# A nanobody against the Derxia ribonuclease P protein

The nanobody covers a short helical stretch and several loop segments of the ribonuclease P protein component from Derxia. This surface mixes exposed backbone and hydrophobic side chains with acidic and basic residues.

Target sequence: MKRVCALVGPTAFSAVMKRRRAGGSSHFDLFVLAASDRLVIESDTAVPPDWRLGCVIGRKAVRRAVDRNLARRIVREALRAAIDRGLKPGDYVFRARRELGPDSVKARKGPDRASFRRAMREEVDQLLVRHCRVSAPAAVAG

Starting nanobody: QVQLQESGGGLVQAGGSLRLSCAASGNIFRDYAMGWYRQAPGKEREFVAAINGSGRTLYADSVKGRFTISRDNAKNTVYLQMNSLKPEDTAVYYCASGFRRYWGQGTQVTVSS

The predicted pose of the binder on its target:
Amino acid sequence: MKRVCALVGPTAFSAVMKRRRAGGSSHFDLFVLAASDRLVIESDTAVPPDWRLGCVIGRKAVRRAVDRNLARRIVREALRAAIDRGLKPGDYVFRARRELGPDSVKARKGPDRASFRRAMREEVDQLLVRHCRVSAPAAVAG
Amino acid sequence: QVQLQESGGGLVQAGGSLRLSCAASGNIFRDYAMGWYRQAPGKEREFVAAINGSGRTLYADSVKGRFTISRDNAKNTVYLQMNSLKPEDTAVYYCASGFRRYWGQGTQVTVSS
């Protein structure tokens, strides 16, 4: 099983977020530091993980803690699925936009968490598509 | 089959120069920073130099000013130009990508006094 590690520490977050925004949706901004652009040796002995995930989801964007935790889980699950579809190695930071507050999601209009989950997942999946390897024609790898 | 292949190692006199090359598979070269490590007998493998996709570089203090890492994106190849070689530089030099994630087989560099 391919591993997604948490992006930890202010230096690691800064390295990703100082880059130009890689994409945006109604409710998220995505920042990416490709593994090819990493140049920080965090430890003399550690192998950097292929995929690291950070989330910036504050109370102003998502008021209820249970909804913030759901959003984080959805992002993690979407990243894992994207890895199976060929997501390039790197550090990925999702930042919830302020419009993601209590009035901004379908879950507010309906009590159904499944509707909220589907909407959030769809946005995140779309943000990740362009960071997956483009499938080559059906040629056999040599 | 081989993702990283070093060449250019050999025997050289102290004060001399040598250029190492590392040919990488296209996906490895594209997806990861590239670099060089070395290991002398009885010692732990140590970082020498790295270069990222945008061309920024990082060097160990022991080689700064003497060694230069560079890349040729058209050939998926990374180079280590080693000048002013010292007997202390004698080691097996390994090409690496993703810092310590993928390794070549290594090439011996021996610097005689």

All structures here are computed, and every statement about binding is a prediction drawn from a modeled interface rather than a measurement. Residues are numbered sequentially along each chain, not by an antibody scheme. Each variant is built on and compared with the current lead, initially the starting nanobody.

## CDR1 and CDR2 along the target helix and adjoining loop

What do R56->Y and L58->Y do together? In CDR2, R56 only grazes target L39, while L58 rests against target L39 and I41.

Result: The variant underperforms in silico. Y56 finds no stable contact, and Y58 lies against target V40 instead. Binder S54 gains a hydrogen bond to target D37, but binder R30 approaches the like-charged target R133. That repulsion and the lost leucine packing may both contribute.

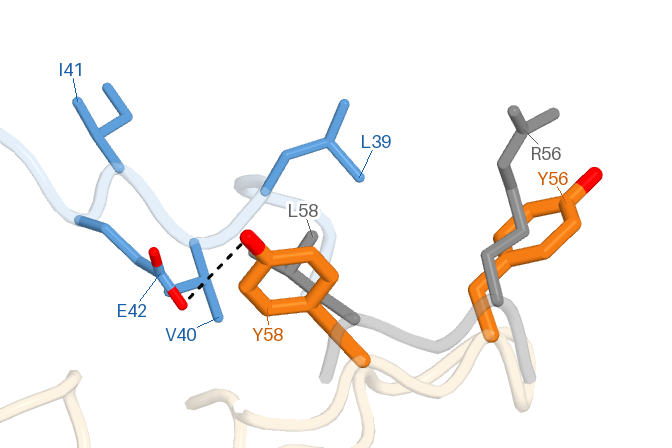
R56->Y and L58->Y near target L39, V40 and I41, with old side chains gray, new ones orange and target residues blue. These views use one predicted model apiece and draw its polar contacts as dashes; the discussion ignores those that don't recur across predictions.

How does the nanobody fare with D31->S and A33->W in CDR1? D31 forms a backbone hydrogen bond with target S36, touches target P89 and makes a salt bridge with target R133. A33 skims target A35, S36 and R38.

Result: The predicted loss is large, and the complex cannot be modeled reliably. Serine gives up the charge and tryptophan may be too bulky, but the effects cannot be separated.

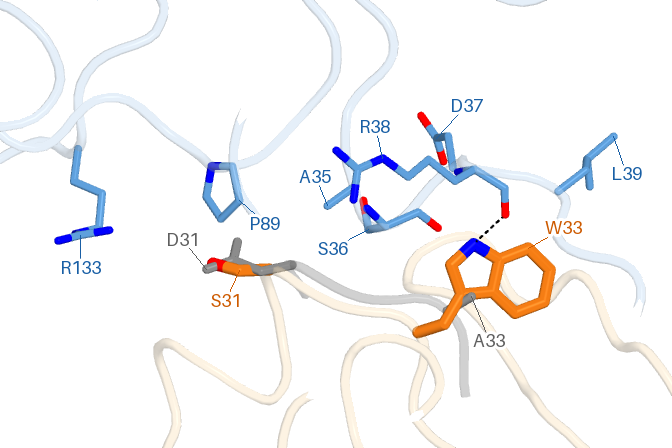
D31->S and A33->W beside target A35, S36, R38, P89 and R133.

What follows from D31->W with S54->K? D31 contacts target S36, P89 and R133, while S54 in CDR2 brushes target D37.

Result: This pair underperforms the current lead in silico. W31 keeps the backbone bond and leans on target P89 and R133, without a salt bridge. K54 forms one with target D37 but also sits near the positive target R19. The new ion pair may not repay that repulsion and the lost one.

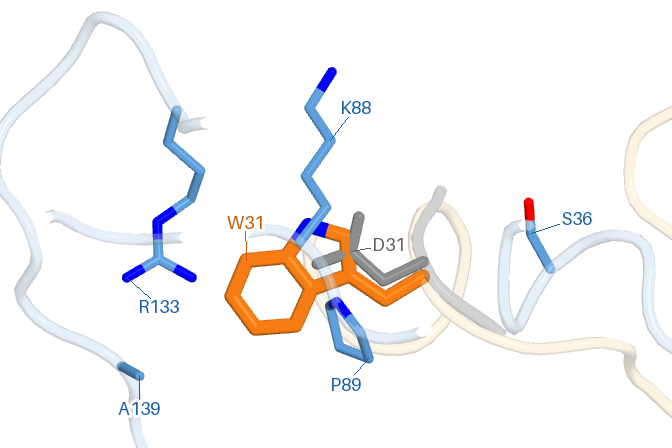
D31->W with target S36, K88, P89 and R133.

What is the effect of Y32->R and L58->I? Y32 in CDR1 nestles against target A35, D50 and P89 and hydrogen-bonds to that aspartate. L58 covers target L39 and I41.

Result: A large predicted loss follows, with no dependable placement of the nanobody. Arginine could in principle pair with target D50, but may be a poor substitute for a flat ring. Isoleucine's different branching could also matter.

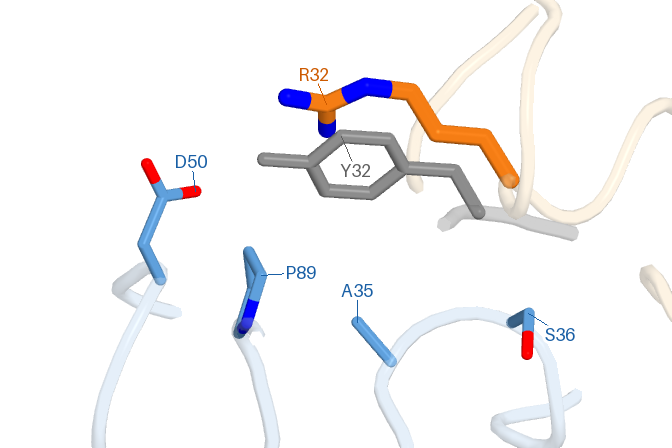
Y32->R among target A35, S36, D50 and P89.

## The target helix and the acidic loop facing CDR3

How do G53->N and R101->K compare with the current lead? G53 in CDR2 shares a backbone hydrogen bond with target S36. R101 in CDR3 lies against target V47 and D50, forms a salt bridge with the latter and hydrogen-bonds to the backbone of target P48.

Result: The variant outperforms in silico and becomes the current lead. N53 keeps the backbone bond and adds packing against target S36. K101 loses the bond to target P48 but retains the packing and salt bridge. The added helix contact may explain the gain, though neither mutation is tested alone.

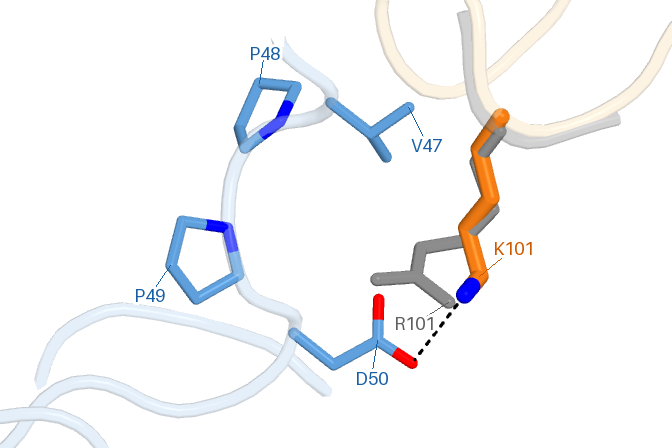
R101->K beside target V47, P48, P49 and D50.

What happens with Y32->K and S54->H? Y32 still sits against target A35, D50 and P89, and S54 makes only glancing contact with target D37.

Result: In silico, the variant underperforms by a wide margin, and its binding position is uncertain. A second positive replacement for Y32 suggests that charge near target D50 cannot stand in for the ring, although H54 may share responsibility.

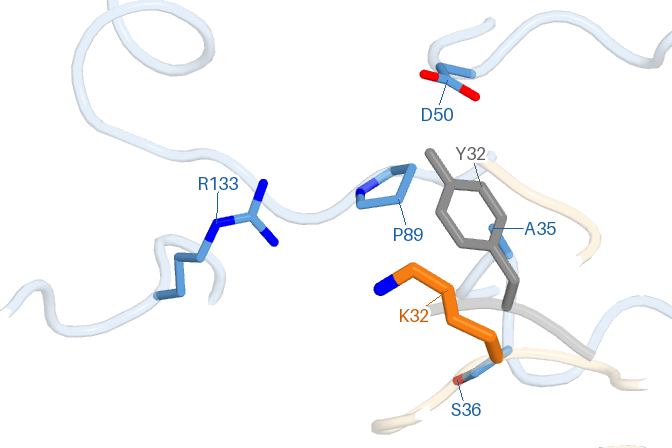
Y32->K, overlaid on the earlier design's pose, with target A35, D50, P89 and R133.

What comes of pairing A33->N with R100->N? In the current lead, A33 has a backbone hydrogen bond with target A35. R100 in CDR3 bonds to the backbone of target D44 and lies along target D44 and T45.

Result: The outcome is a predicted loss. N33 keeps its bond and adds another to the backbone of target R38. N100 keeps its bond but loses the packing, and binder R30 moves near target R133. The shorter, uncharged side chain at position 100 and this like-charge approach plausibly outweigh the new bond.

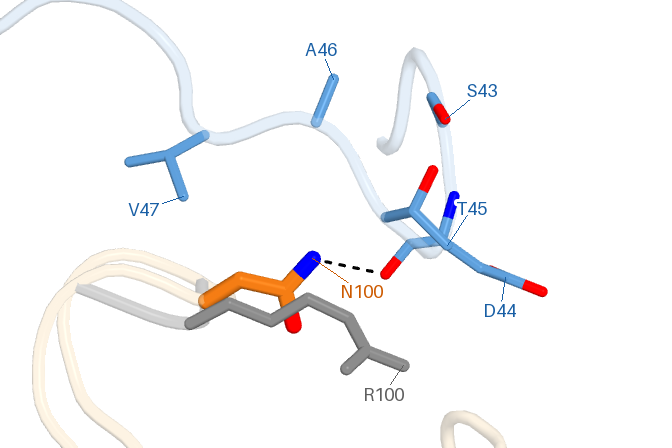
R100->N along target S43 to V47, including D44 and T45.

How does Y32->M fare alongside S54->H? Y32 supplies ring contacts with target A35, D50 and P89 plus a hydrogen bond, while S54 hardly reaches target D37.

Result: The predicted loss is large, and no trustworthy arrangement emerges. Methionine is hydrophobic but lacks both ring and hydroxyl, so nonpolar bulk may be insufficient here. H54 again prevents a clean attribution.

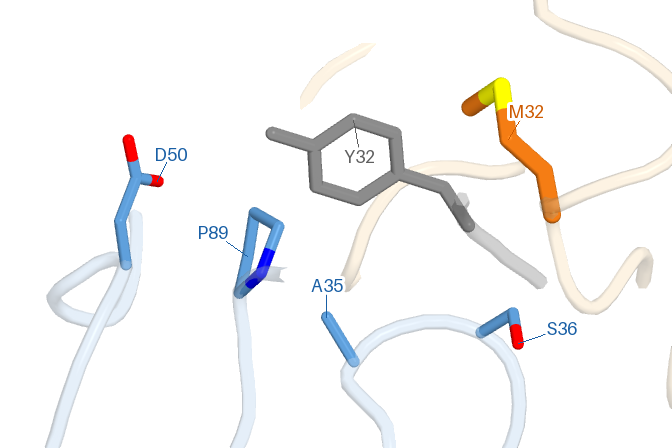
Y32->M with target A35, S36, D50 and P89.

## CDR1 near target A35, P89 and R133

What do D31->E and A33->N do in combination? D31 bonds to the backbone of target S36, touches target P89 and pairs with target R133. A33 bonds to the backbone of target A35.

Result: A predicted gain makes this variant the current lead. E31 retains the aspartate's contacts and also packs against target R133, N33 again adds a bond to the backbone of target R38, and binder F99 gains contact with target V40. Longer reach with the same charge, plus an extra hydrogen bond, probably helps. Since N33 appears here too, the earlier loss more likely stems from R100->N.

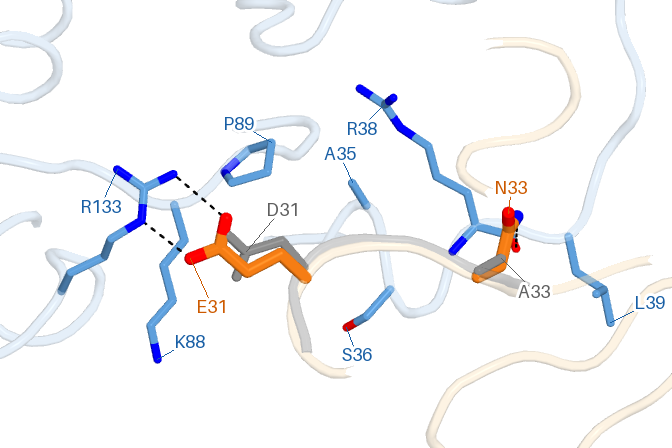
D31->E and A33->N near target A35, S36, R38, P89 and R133.

Where do Y32->N and S54->G leave the design? Y32 retains its contacts with target A35, D50 and P89, and S54 remains at the fringe of target D37.

Result: It underperforms heavily in silico. N32 only grazes target A35 and S36, and binder E31 loses its packing against target P89 and R133. G54 stays as marginal as the serine. This points to the tyrosine, which seems to support its neighbor as well as making its own contacts.

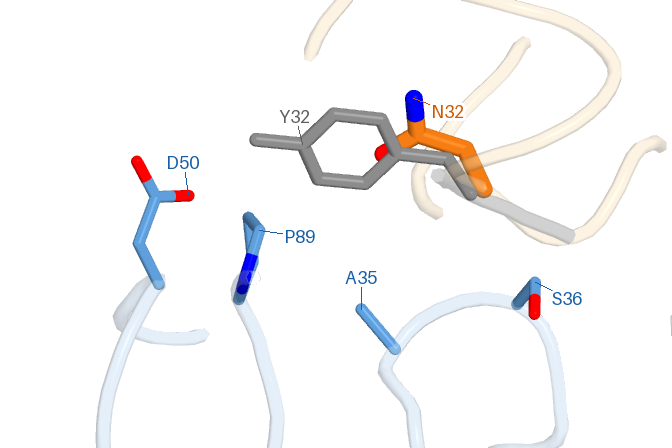
Y32->N beside target A35, S36, D50 and P89.

## Around target S36 to I41

What is predicted for N52->S with F99->V? N52 in CDR2 rests on target D37 and hydrogen-bonds to its backbone. F99 in CDR3 spans target R38, L39, V40, I41 and P48.

Result: The pair brings a large predicted loss and leaves the nanobody without a reliable position. Both side chains shrink, so serine may fall short of the backbone and valine may leave the largely hydrophobic patch uncovered.

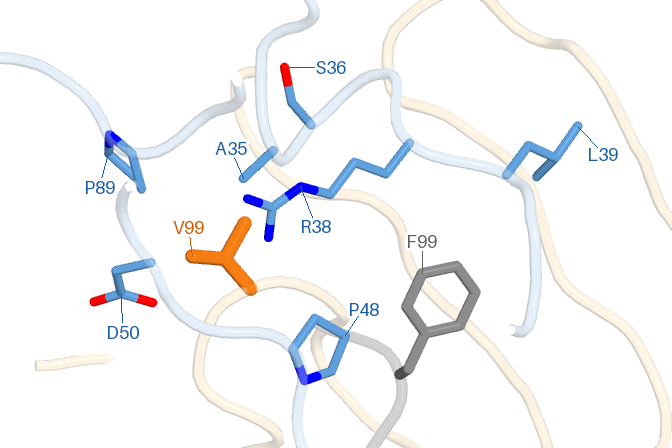
F99->V, superimposed on the earlier design's pose, with target R38, L39 and P48.

How does the current lead respond to R56->L and L58->P? R56 lightly brushes target L39, while L58 reaches both target L39 and I41.

Result: The variant underperforms in silico. L56, P58 and binder N52 all touch target L39, and binder S54 gains hydrogen bonds to target D37, but position 58 no longer reaches target I41. That missing contact, or proline's constraint on the backbone, may outweigh the additions.

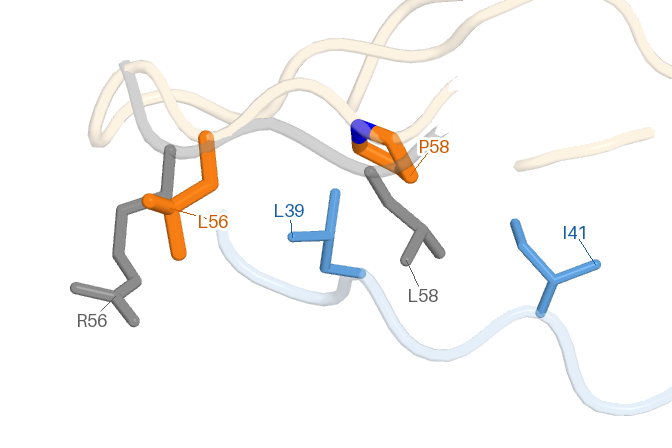
R56->L and L58->P next to target L39 and I41.

What about R30->S together with N53->A? R30 in CDR1 scarcely meets target S36, whereas N53 packs against it and shares a backbone hydrogen bond with it.

Result: There is a large predicted loss, with no well-defined complex. The known contacts do not explain its size, since R30 touches so little and earlier leads manage with glycine at position 53.

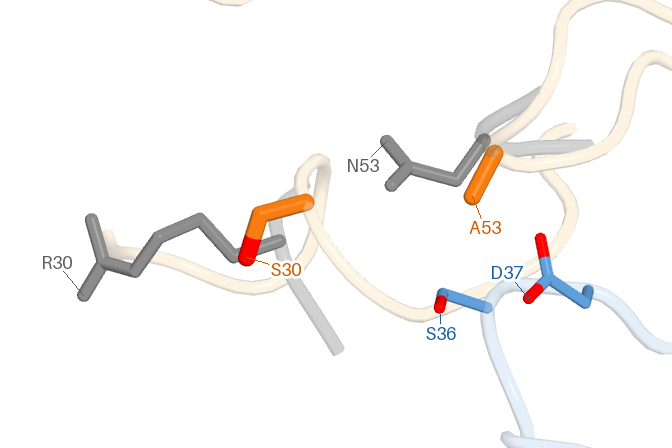
R30->S and N53->A, placed on the earlier design's pose, with target S36 and D37.

How do the aromatic mutations N52->F and L58->F fare? N52 hydrogen-bonds to the backbone of target D37, and L58 lies across target L39 and I41.

Result: The variant falls far below the current lead in silico and cannot be placed with confidence. Phenylalanine cannot make asparagine's side-chain hydrogen bond, and either ring may crowd the interface.

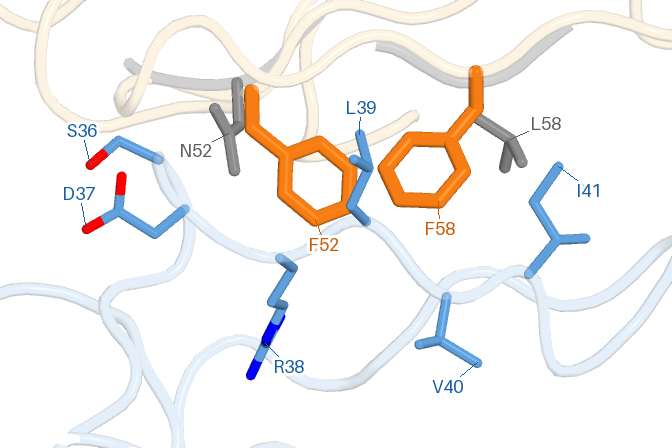
N52->F and L58->F, overlaid on the earlier design's pose, with target D37, L39 and I41.

What changes with N52->T and K101->R? N52 touches target D37 and bonds to its backbone. K101 contacts target V47 and forms a salt bridge with target D50.

Result: The predicted loss is large, and the binding geometry is unresolved. Arginine at position 101 is accommodated in the starting nanobody, so suspicion falls mainly on threonine, whose short, branched side chain may miss the backbone bond.

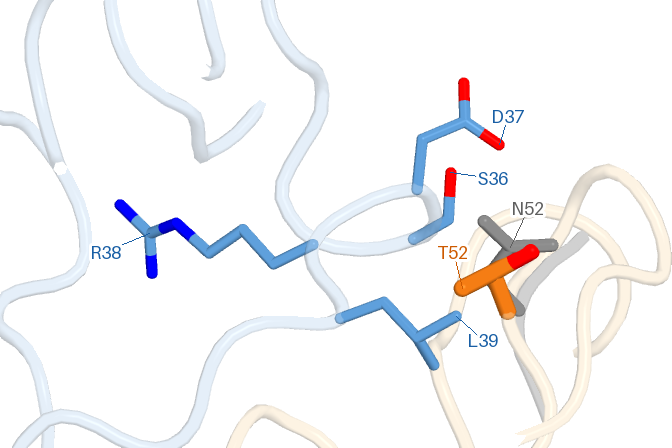
N52->T, set on the earlier design's pose, with target S36, D37, R38 and L39.

## The whole interface

The best design carries D31->E, A33->N, G53->N and R101->K. It far outperforms the starting nanobody in silico, and its interface is predicted with confidence.

Final sequence: QVQLQESGGGLVQAGGSLRLSCAASGNIFREYNMGWYRQAPGKEREFVAAINNSGRTLYADSVKGRFTISRDNAKNTVYLQMNSLKPEDTAVYYCASGFRKYWGQGTQVTVSS

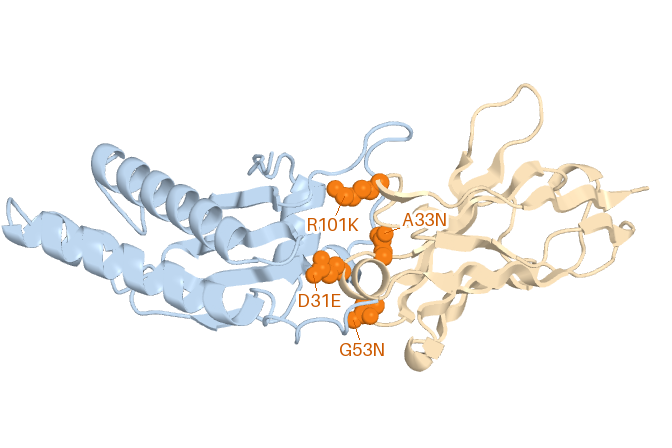
The final complex, with the target pale blue, the nanobody pale orange and side chains that differ from the start as orange spheres.

In CDR1, the predictions favor an acidic residue at position 31 facing target R133, and tyrosine at 32 against target A35, D50 and P89. They favor asparagines at binder positions 33, 52 and 53, which together make hydrogen bonds to the backbone of target A35 to R38. Hydrophobic binder residues F47, L58 and F99 cover the patch around target L39 and I41, while the binder's long, positive R100 and K101 suit the loop bearing target D44 and D50.

The predictions disfavor variants that replace binder Y32, N52 or L58, remove the charge at 31, put tryptophan at 33, shorten F99 or R100, or combine R30->S with N53->A. Every variant changes two residues, so preferences at single positions remain inferences, best supported at Y32 and N52, where each replacement tried accompanies a large predicted loss.